# Designing a minibinder for PhoP

The surface covered by this 88-residue minibinder combines two helices, a strand and nearby loops, mixing hydrophobic side chains with several basic ones. It belongs to the alkaline phosphatase synthesis transcriptional regulatory protein PhoP from Planctomycetaceae. All structures and binding outcomes here come from computation, not measurement.

Target sequence: MNEIHRNRILLVDDDEQVLEPLQIALTNRGYEVLVARDGEQALISSERDDPDLIVLDVVMPKRSGFLVLDRIRKSKFRSPKIIIVTASCEQRYREFAESRGIDDFITKPYDFDLLLTRIDELMSKEHAAH

Starting binder: SEKDLYNELLAELFSIDYIKNENPNITEEELDKINDEFIKEVEGFPEAKTERGKAMLKGLKEALKKMLTLPADELNKEIQKFQKKFGQ

The predicted pose of the binder on its target:
């Protein structure tokens, strides 16, 4: 049984050097890619555009990614997949993010191809058995 | 719900911890502005007006005030105090 296609990804990051190649690569993979460059744009787009997956950088102007994560998870309407991307590997941030039900936690710098693979895996339903 | 309020307040505490640890040049004035904007926003929540919500918000304000001046490596202790007092 196939669901309605999962195809919409929100990228939340204020660094164009990260955003542009990700957007191109994900578009070439057939995803609809949305961009938010701060936490306020992320909250608006999360509700307005109903993304299936969010790549969320915790370092942003205006709102931290941890507050954005908490507010996205309070939504009763949808539960997108969420990958947190952060410069910090401190366990307390991972534990907080995991308590909010994230799907992956990735520290910078990261392997670009590995991130793309994780996105493809999360957008796929073939891994439900584990 | 009051659990949702607790989680919101905890997320702000972790946010300030992260900001201060990752931006050592941030000023107390900049942090205080972030805190004031958050407090103004959450004071409007219905959950903030219950007896428990008022107590949690008071505890948050006390924690945030201490975190303004504490070294970055001592902020987590303040968060843990908040969790111990108001966590389930």
């Amino acid at each position: 049984m196939n669901e309605i296609h999962r195809n919409r990804i929100l990228l939340v990051d204020d660094d164009e050097q990260v955003l542009e190649p990700l957007q191109i690569a994900l578009t070439n993979r057939g995803y609809e890619v949305l961009v938010a460059r701060d936490g306020e744009q992320a909250l608006i787009s999360s509700e307005r555009d109903d993304p299936d997956l969010i790549v969320l950088d915790v370092v942003m102007p205006k709102r931290s990614g941890f507050l954005v994560l908490d507010r996205i998870r309070k939504s009763k309407f949808r539960s997108p997949k969420i990958i947190i991307v952060t410069a910090s590997c401190e366990q307390r941030y991972r534990e907080f993010a995991e308590s909010r039900g994230i799907d992956d936690f990735i520290t910078k710098p990261y392997d670009f191809d590995l991130l793309l693979t994780r996105i493809d895996e999360l957008m796929s339903k073939e891994h439900a058995a584990h | 719900s009051e659990k949702d309020l607790y989680n919101e307040l905890l997320a702000e505490l972790f946010s300030i911890d992260y900001i201060k640890n990752e931006n050592p040049n941030i000023t107390e004035e900049e942090l205080d502005k972030i805190n004031d904007e958050f407090i103004k926003e959450v004071e409007g929540f219905p959950e903030a007006k219950t007896e428990r919500g008022k107590a949690m918000l008071k505890g948050l304000k006390e924690a945030l005030k201490k975190m303004l001046t504490l070294p970055a490596d001592e902020l987590n202790k303040e968060i843990q105090k908040f969790q111990k007092k108001f966590g389930q």

Each mutant is built on the best design so far, the template, and compared with it. Replacements are always in the binder.

## Helix 1 and the face it covers

Does E8A+D17L leave predicted binding intact?

Result: No, it impairs it severely. In the template, binder E8 forms salt bridges with target R71 and K74, while binder D17 pairs with R92 and hydrogen-bonds to Y93. The mutant has no reliable pose, plausibly because nonpolar side chains cannot make these bonds.

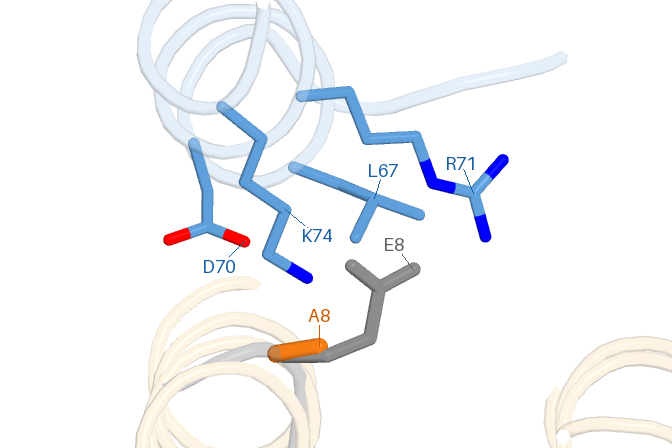
E8A, laid onto the template's pose near L67, D70, R71 and K74, with the old side chain gray, the new one orange and target residues blue. Only one of the repeated predictions is pictured each time, with dashes for its possible hydrogen bonds; the text goes by what most predictions agree on, which may be fewer bonds.

What does A11N+Y18I do to modelled affinity?

Result: It lowers it sharply, leaving the docking uncertain. Binder A11 fits against target L67, D70 and F96, where asparagine may be too large or polar. Binder Y18 rests on V58, V59, F66, S88 and Y93 and hydrogen-bonds to T86, which isoleucine's side chain cannot do.

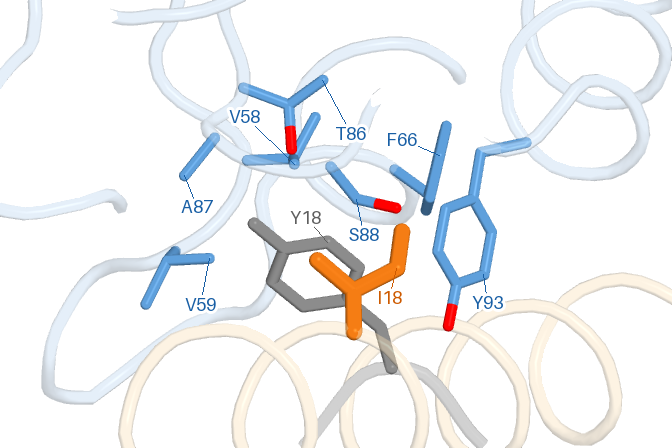
Y18I near target V58, V59, F66, T86 and Y93.

Is D4V+E8Q+F14K+Y18F expected to favour or disfavour binding?

Result: It strongly disfavours it, and no dependable pose emerges. Binder D4, which contacts target K74, loses its charge, as does E8, and Y18 loses its hydroxyl. Lysine replaces a ring lying against target R92, Y93 and F96. Any of these could contribute.

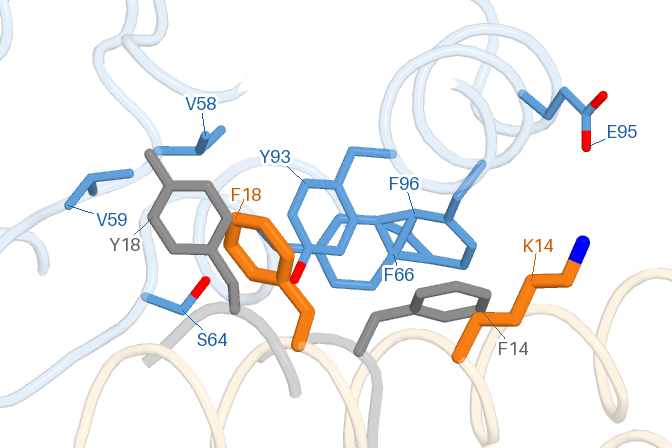
Y18F and F14K near target V58, V59, F66, Y93 and F96.

Does E8D+E12T+Y18E+E41L leave predicted binding better or worse?

Result: Far worse, with no credible placement. Binder E12 only grazes the target, so likelier causes are the shortened acid at 8, a charge in Y18's largely hydrophobic pocket, and removal of E41's salt bridges to target R63 and R71.

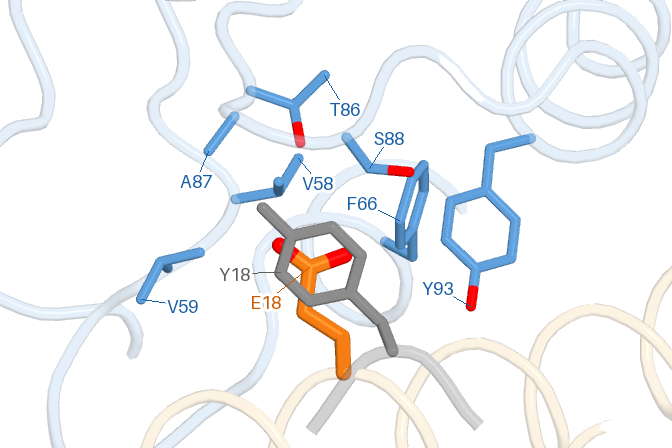
Y18E near target V58, V59, F66, T86 and Y93.

Is N7D+L10F+S15G+E22K modelled as better, worse or the same?

Result: Worse, and its pose is uncertain. In the template, binder N7 hydrogen-bonds to target R100, L10 leans on F96, S15 bonds to S64, and E22 is peripheral. Glycine removes a hydroxyl and may loosen the helix, but its share is unknown.

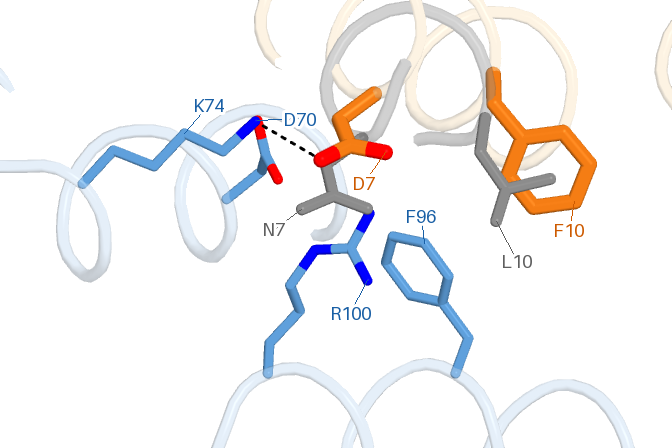
N7D and L10F near target D70, K74, F96 and R100.

## The basic patch and the aromatic cluster

Does E41K weaken predicted binding?

Result: Yes, greatly, and the binder no longer docks convincingly. E41, on binder helix 2, bridges target R63 and R71. Lysine puts a positive charge beside both arginines, so repulsion probably replaces attraction.

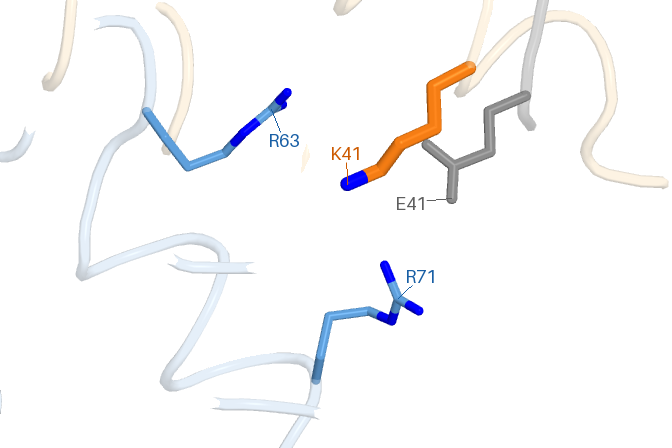
E41K beside target R63 and R71.

Does D4P+F14M leave modelled binding intact?

Result: Yes, it improves it, and this mutant becomes the template. Binder M14 keeps phenylalanine's neighbours, target R92, Y93 and F96, and may fit them better through flexibility. P4 only brushes K74, losing a backbone hydrogen bond. Binder E8 also loses its contact with L67, and Y18 its backbone bond to Y93. The contacts do not explain the gain.

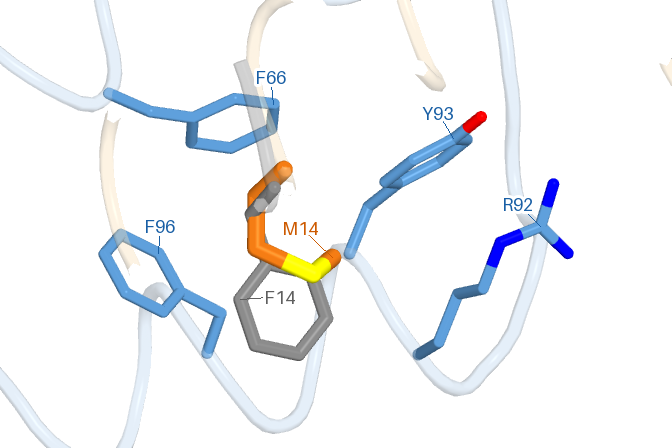
F14M among target F66, R92, Y93 and F96.

What does N7H+E8M+Y18L+E41W do to predicted affinity?

Result: It lowers it. Binder M8 reaches target L67, and W41 lies against R63, L67 and R71, but both positions lose their salt bridges. L18 keeps hydrophobic contacts without the hydrogen bonds to T86 and the A87 backbone, and H7 scarcely meets R100. Nonpolar contact apparently cannot make up for these losses.

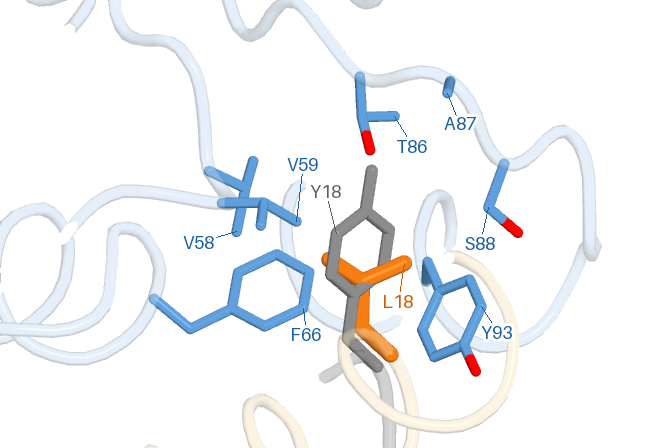
Y18L near target V58, V59, F66, T86, A87 and Y93.

Is P4Y+E12L+D17L+E22Q expected to favour or disfavour binding?

Result: It heavily disfavours it, giving no trustworthy pose. Binder positions 4, 12 and 22 make only glancing contacts in the template. Suspicion therefore falls on D17L, which again removes the partner of target R92 and Y93.

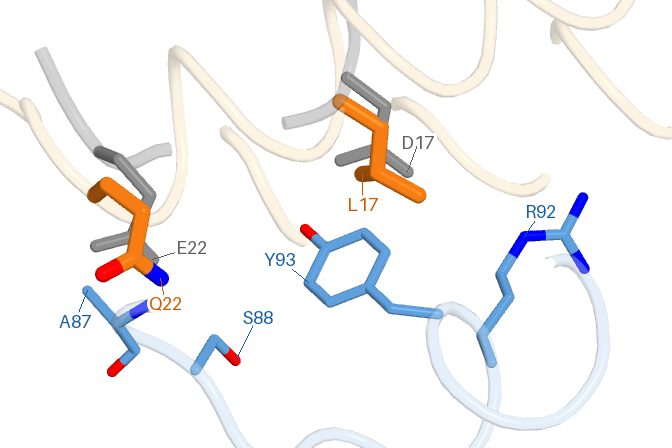
D17L and E22Q near target A87, S88, R92 and Y93.

## Around target S64 and R92

Does S15D leave predicted binding better or worse?

Result: Better, and it joins the template. Binder D15 keeps serine's hydrogen bond to target S64, nestles against S64, F66 and L67, and adds bonds to the backbone of the last two. These lie at the start of a helix, whose free amide groups probably suit a carboxylate. Binder M14 also gains contact with F66.

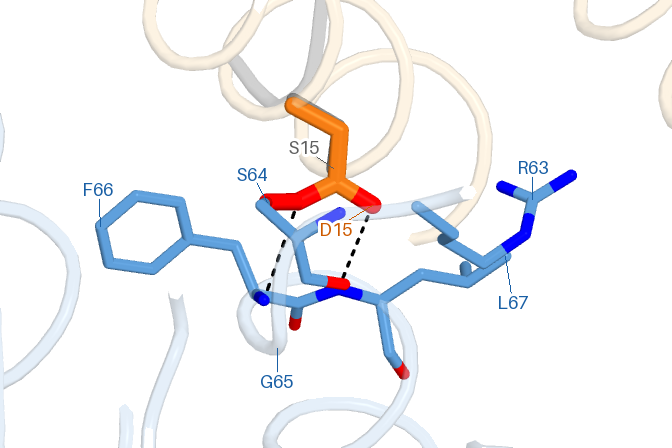
S15D beside target S64, G65, F66 and L67.

Is M14Y+D15G+N21H+N76M modelled as better, worse or the same?

Result: Worse. Binder G15 gives up aspartate's hydrogen bonds, and Y14 keeps target R92 and F96 but loses F66 and Y93. A new bond from H21 to R92 apparently cannot compensate, while M76 touches R92 as asparagine does.

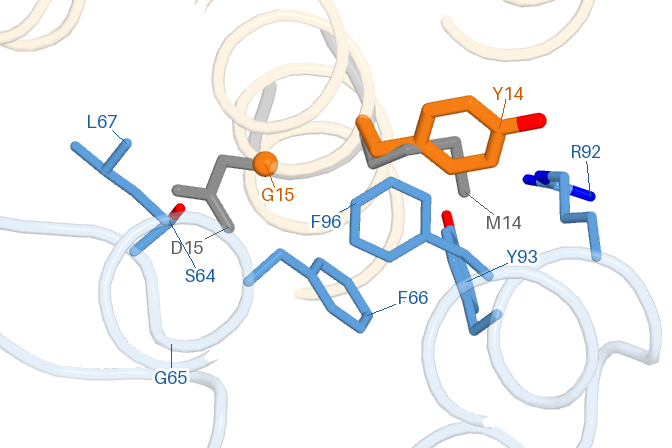
M14Y and D15G near target S64, F66, L67, R92, Y93 and F96.

Does N76P weaken predicted binding?

Result: No, it looks unaffected, and the template stays. On binder helix 4, asparagine and proline both rest against target R92, suggesting that this contact needs no amide side chain.

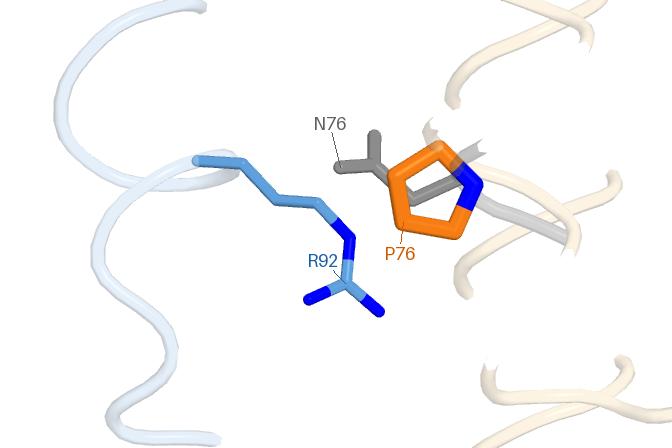
N76P beside target R92.

## Helix 1 and its flanks

Does N35D leave modelled binding intact?

Result: No, it impairs it. Neither side chain at this position on binder helix 2 holds a steady contact with the target, so the interface offers no explanation.

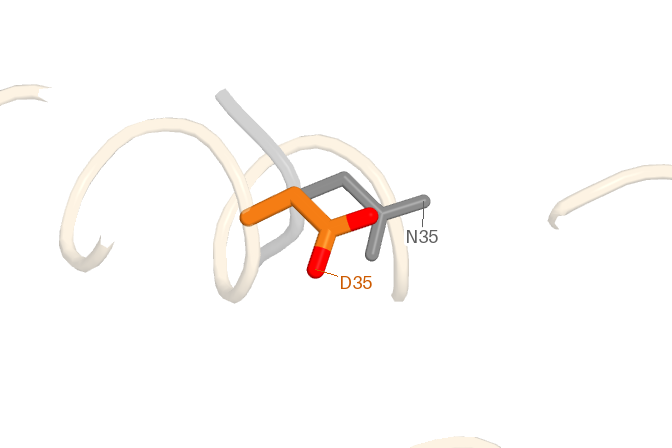
N35D, with no target residue close enough to draw.

What does E12D+M14Q+F38M+N76V do to predicted affinity?

Result: It lowers it steeply, with no convincing pose. Binder Q14 brings a polar amide to methionine's place among target F66, Y93 and F96, and F38M removes a ring from L67. These seem likelier causes than the lighter contacts at 12 and 76.

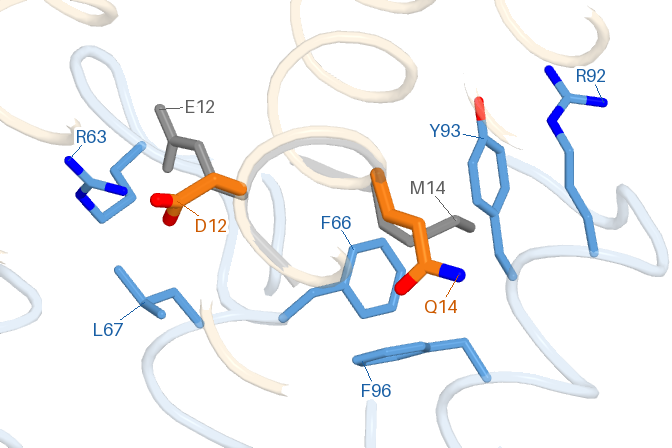
M14Q and E12D, laid onto the template's pose near target R63, F66, L67, Y93 and F96.

Is M14F+D15M+Y18F+N76M expected to favour or disfavour binding?

Result: It strongly disfavours it, and placement is unreliable. Binder position 14 returns to its starting residue, and methionine at 76 replaces a light contact with target R92. The larger cost probably comes from losing D15's carboxylate and Y18's hydroxyl, both hydrogen-bonding groups.

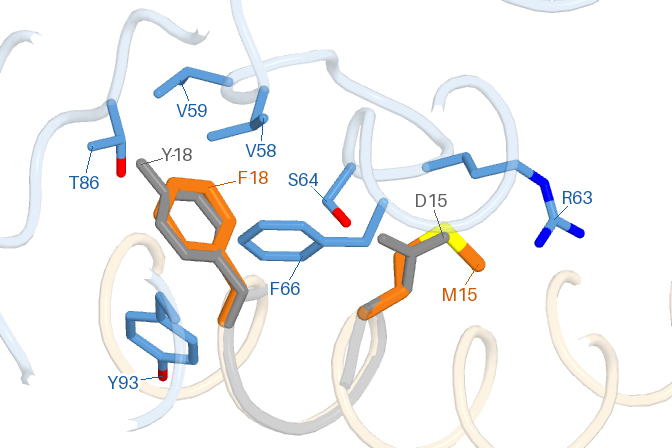
Y18F and D15M, laid onto the template's pose near target V58, S64, F66, T86 and Y93.

Does N7P+E8Q+L10F+A11D leave predicted binding better or worse?

Result: Far worse, without a settled pose. Proline at 7 may distort binder helix 1, Q8 cannot form salt bridges, and F10 adds bulk by target F96. Binder D11 would put an acid beside target D70 and hydrophobic L67. These effects cannot be separated.

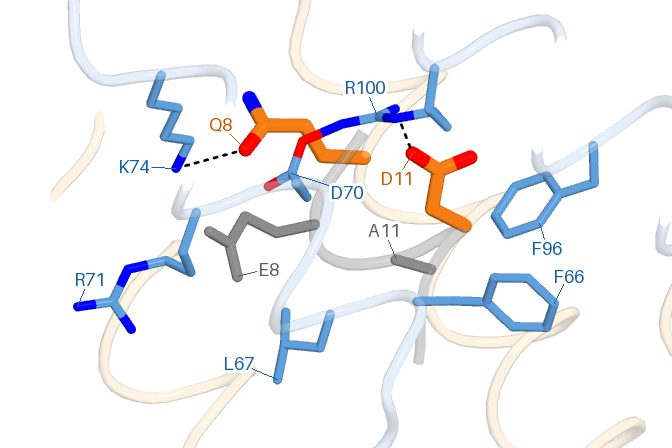
A11D and E8Q near target L67, D70, R71, K74 and F96.

Is K3Q+N35D+F45Y+N76P modelled as better, worse or the same?

Result: Better, and it becomes the template. In a binder loop, F45 only skims target R71, whereas Y45 hydrogen-bonds to it. Binder N7 gains a backbone bond to R100, D15 loses its bond to S64, and P76 stays against R92. Positions 3 and 35 have no steady target contact. Since N35D alone is unfavourable and N76P neutral, F45Y is a plausible contributor, but it is never tested alone.

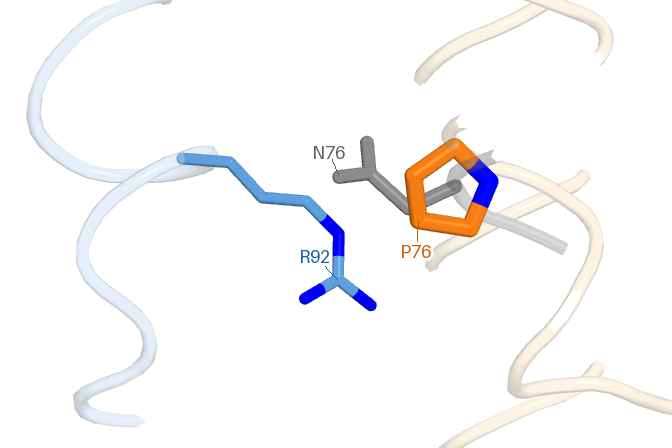
N76P beside target R92.

## The whole interface

This last mutant is the best overall, with a confidently modelled interface and far better predicted binding than the start. It carries K3Q+D4P+F14M+S15D+N35D+F45Y+N76P.

Final binder: SEQPLYNELLAELMDIDYIKNENPNITEEELDKIDDEFIKEVEGYPEAKTERGKAMLKGLKEALKKMLTLPADELPKEIQKFQKKFGQ

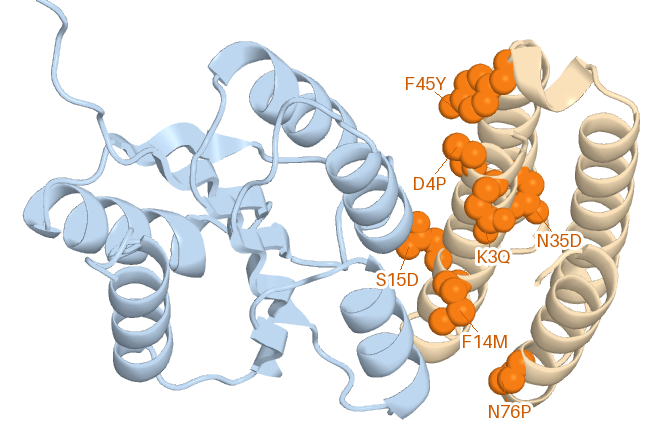
The final complex, with the target pale blue, the binder pale orange and side chains that differ from the start as orange spheres.

The predictions favour a binder that lays helix 1 across the target's hydrophobic patch and surrounds it with well-placed acids. Single replacements give the clearest evidence: aspartate at binder position 15 suits the backbone of target F66 and L67, and glutamate at 41 suits R63 and R71 far better than lysine.

Combined replacements support the rest less directly. They favour E8 for target R71 and K74, D17 for R92 and Y93, and Y18 for both its ring and its hydroxyl near V58, V59 and T86. The hydrophobic contacts appear to want a small A11, methionine or phenylalanine at 14, L10 against target F96, and F38 against L67. Y45 offers another hydrogen bond to R71, and position 76 accepts asparagine or proline.

The predictions argue against a positive charge at 41, polar side chains at 11 or 14, replacing Y18, and trading the interface acids for nonpolar bulk.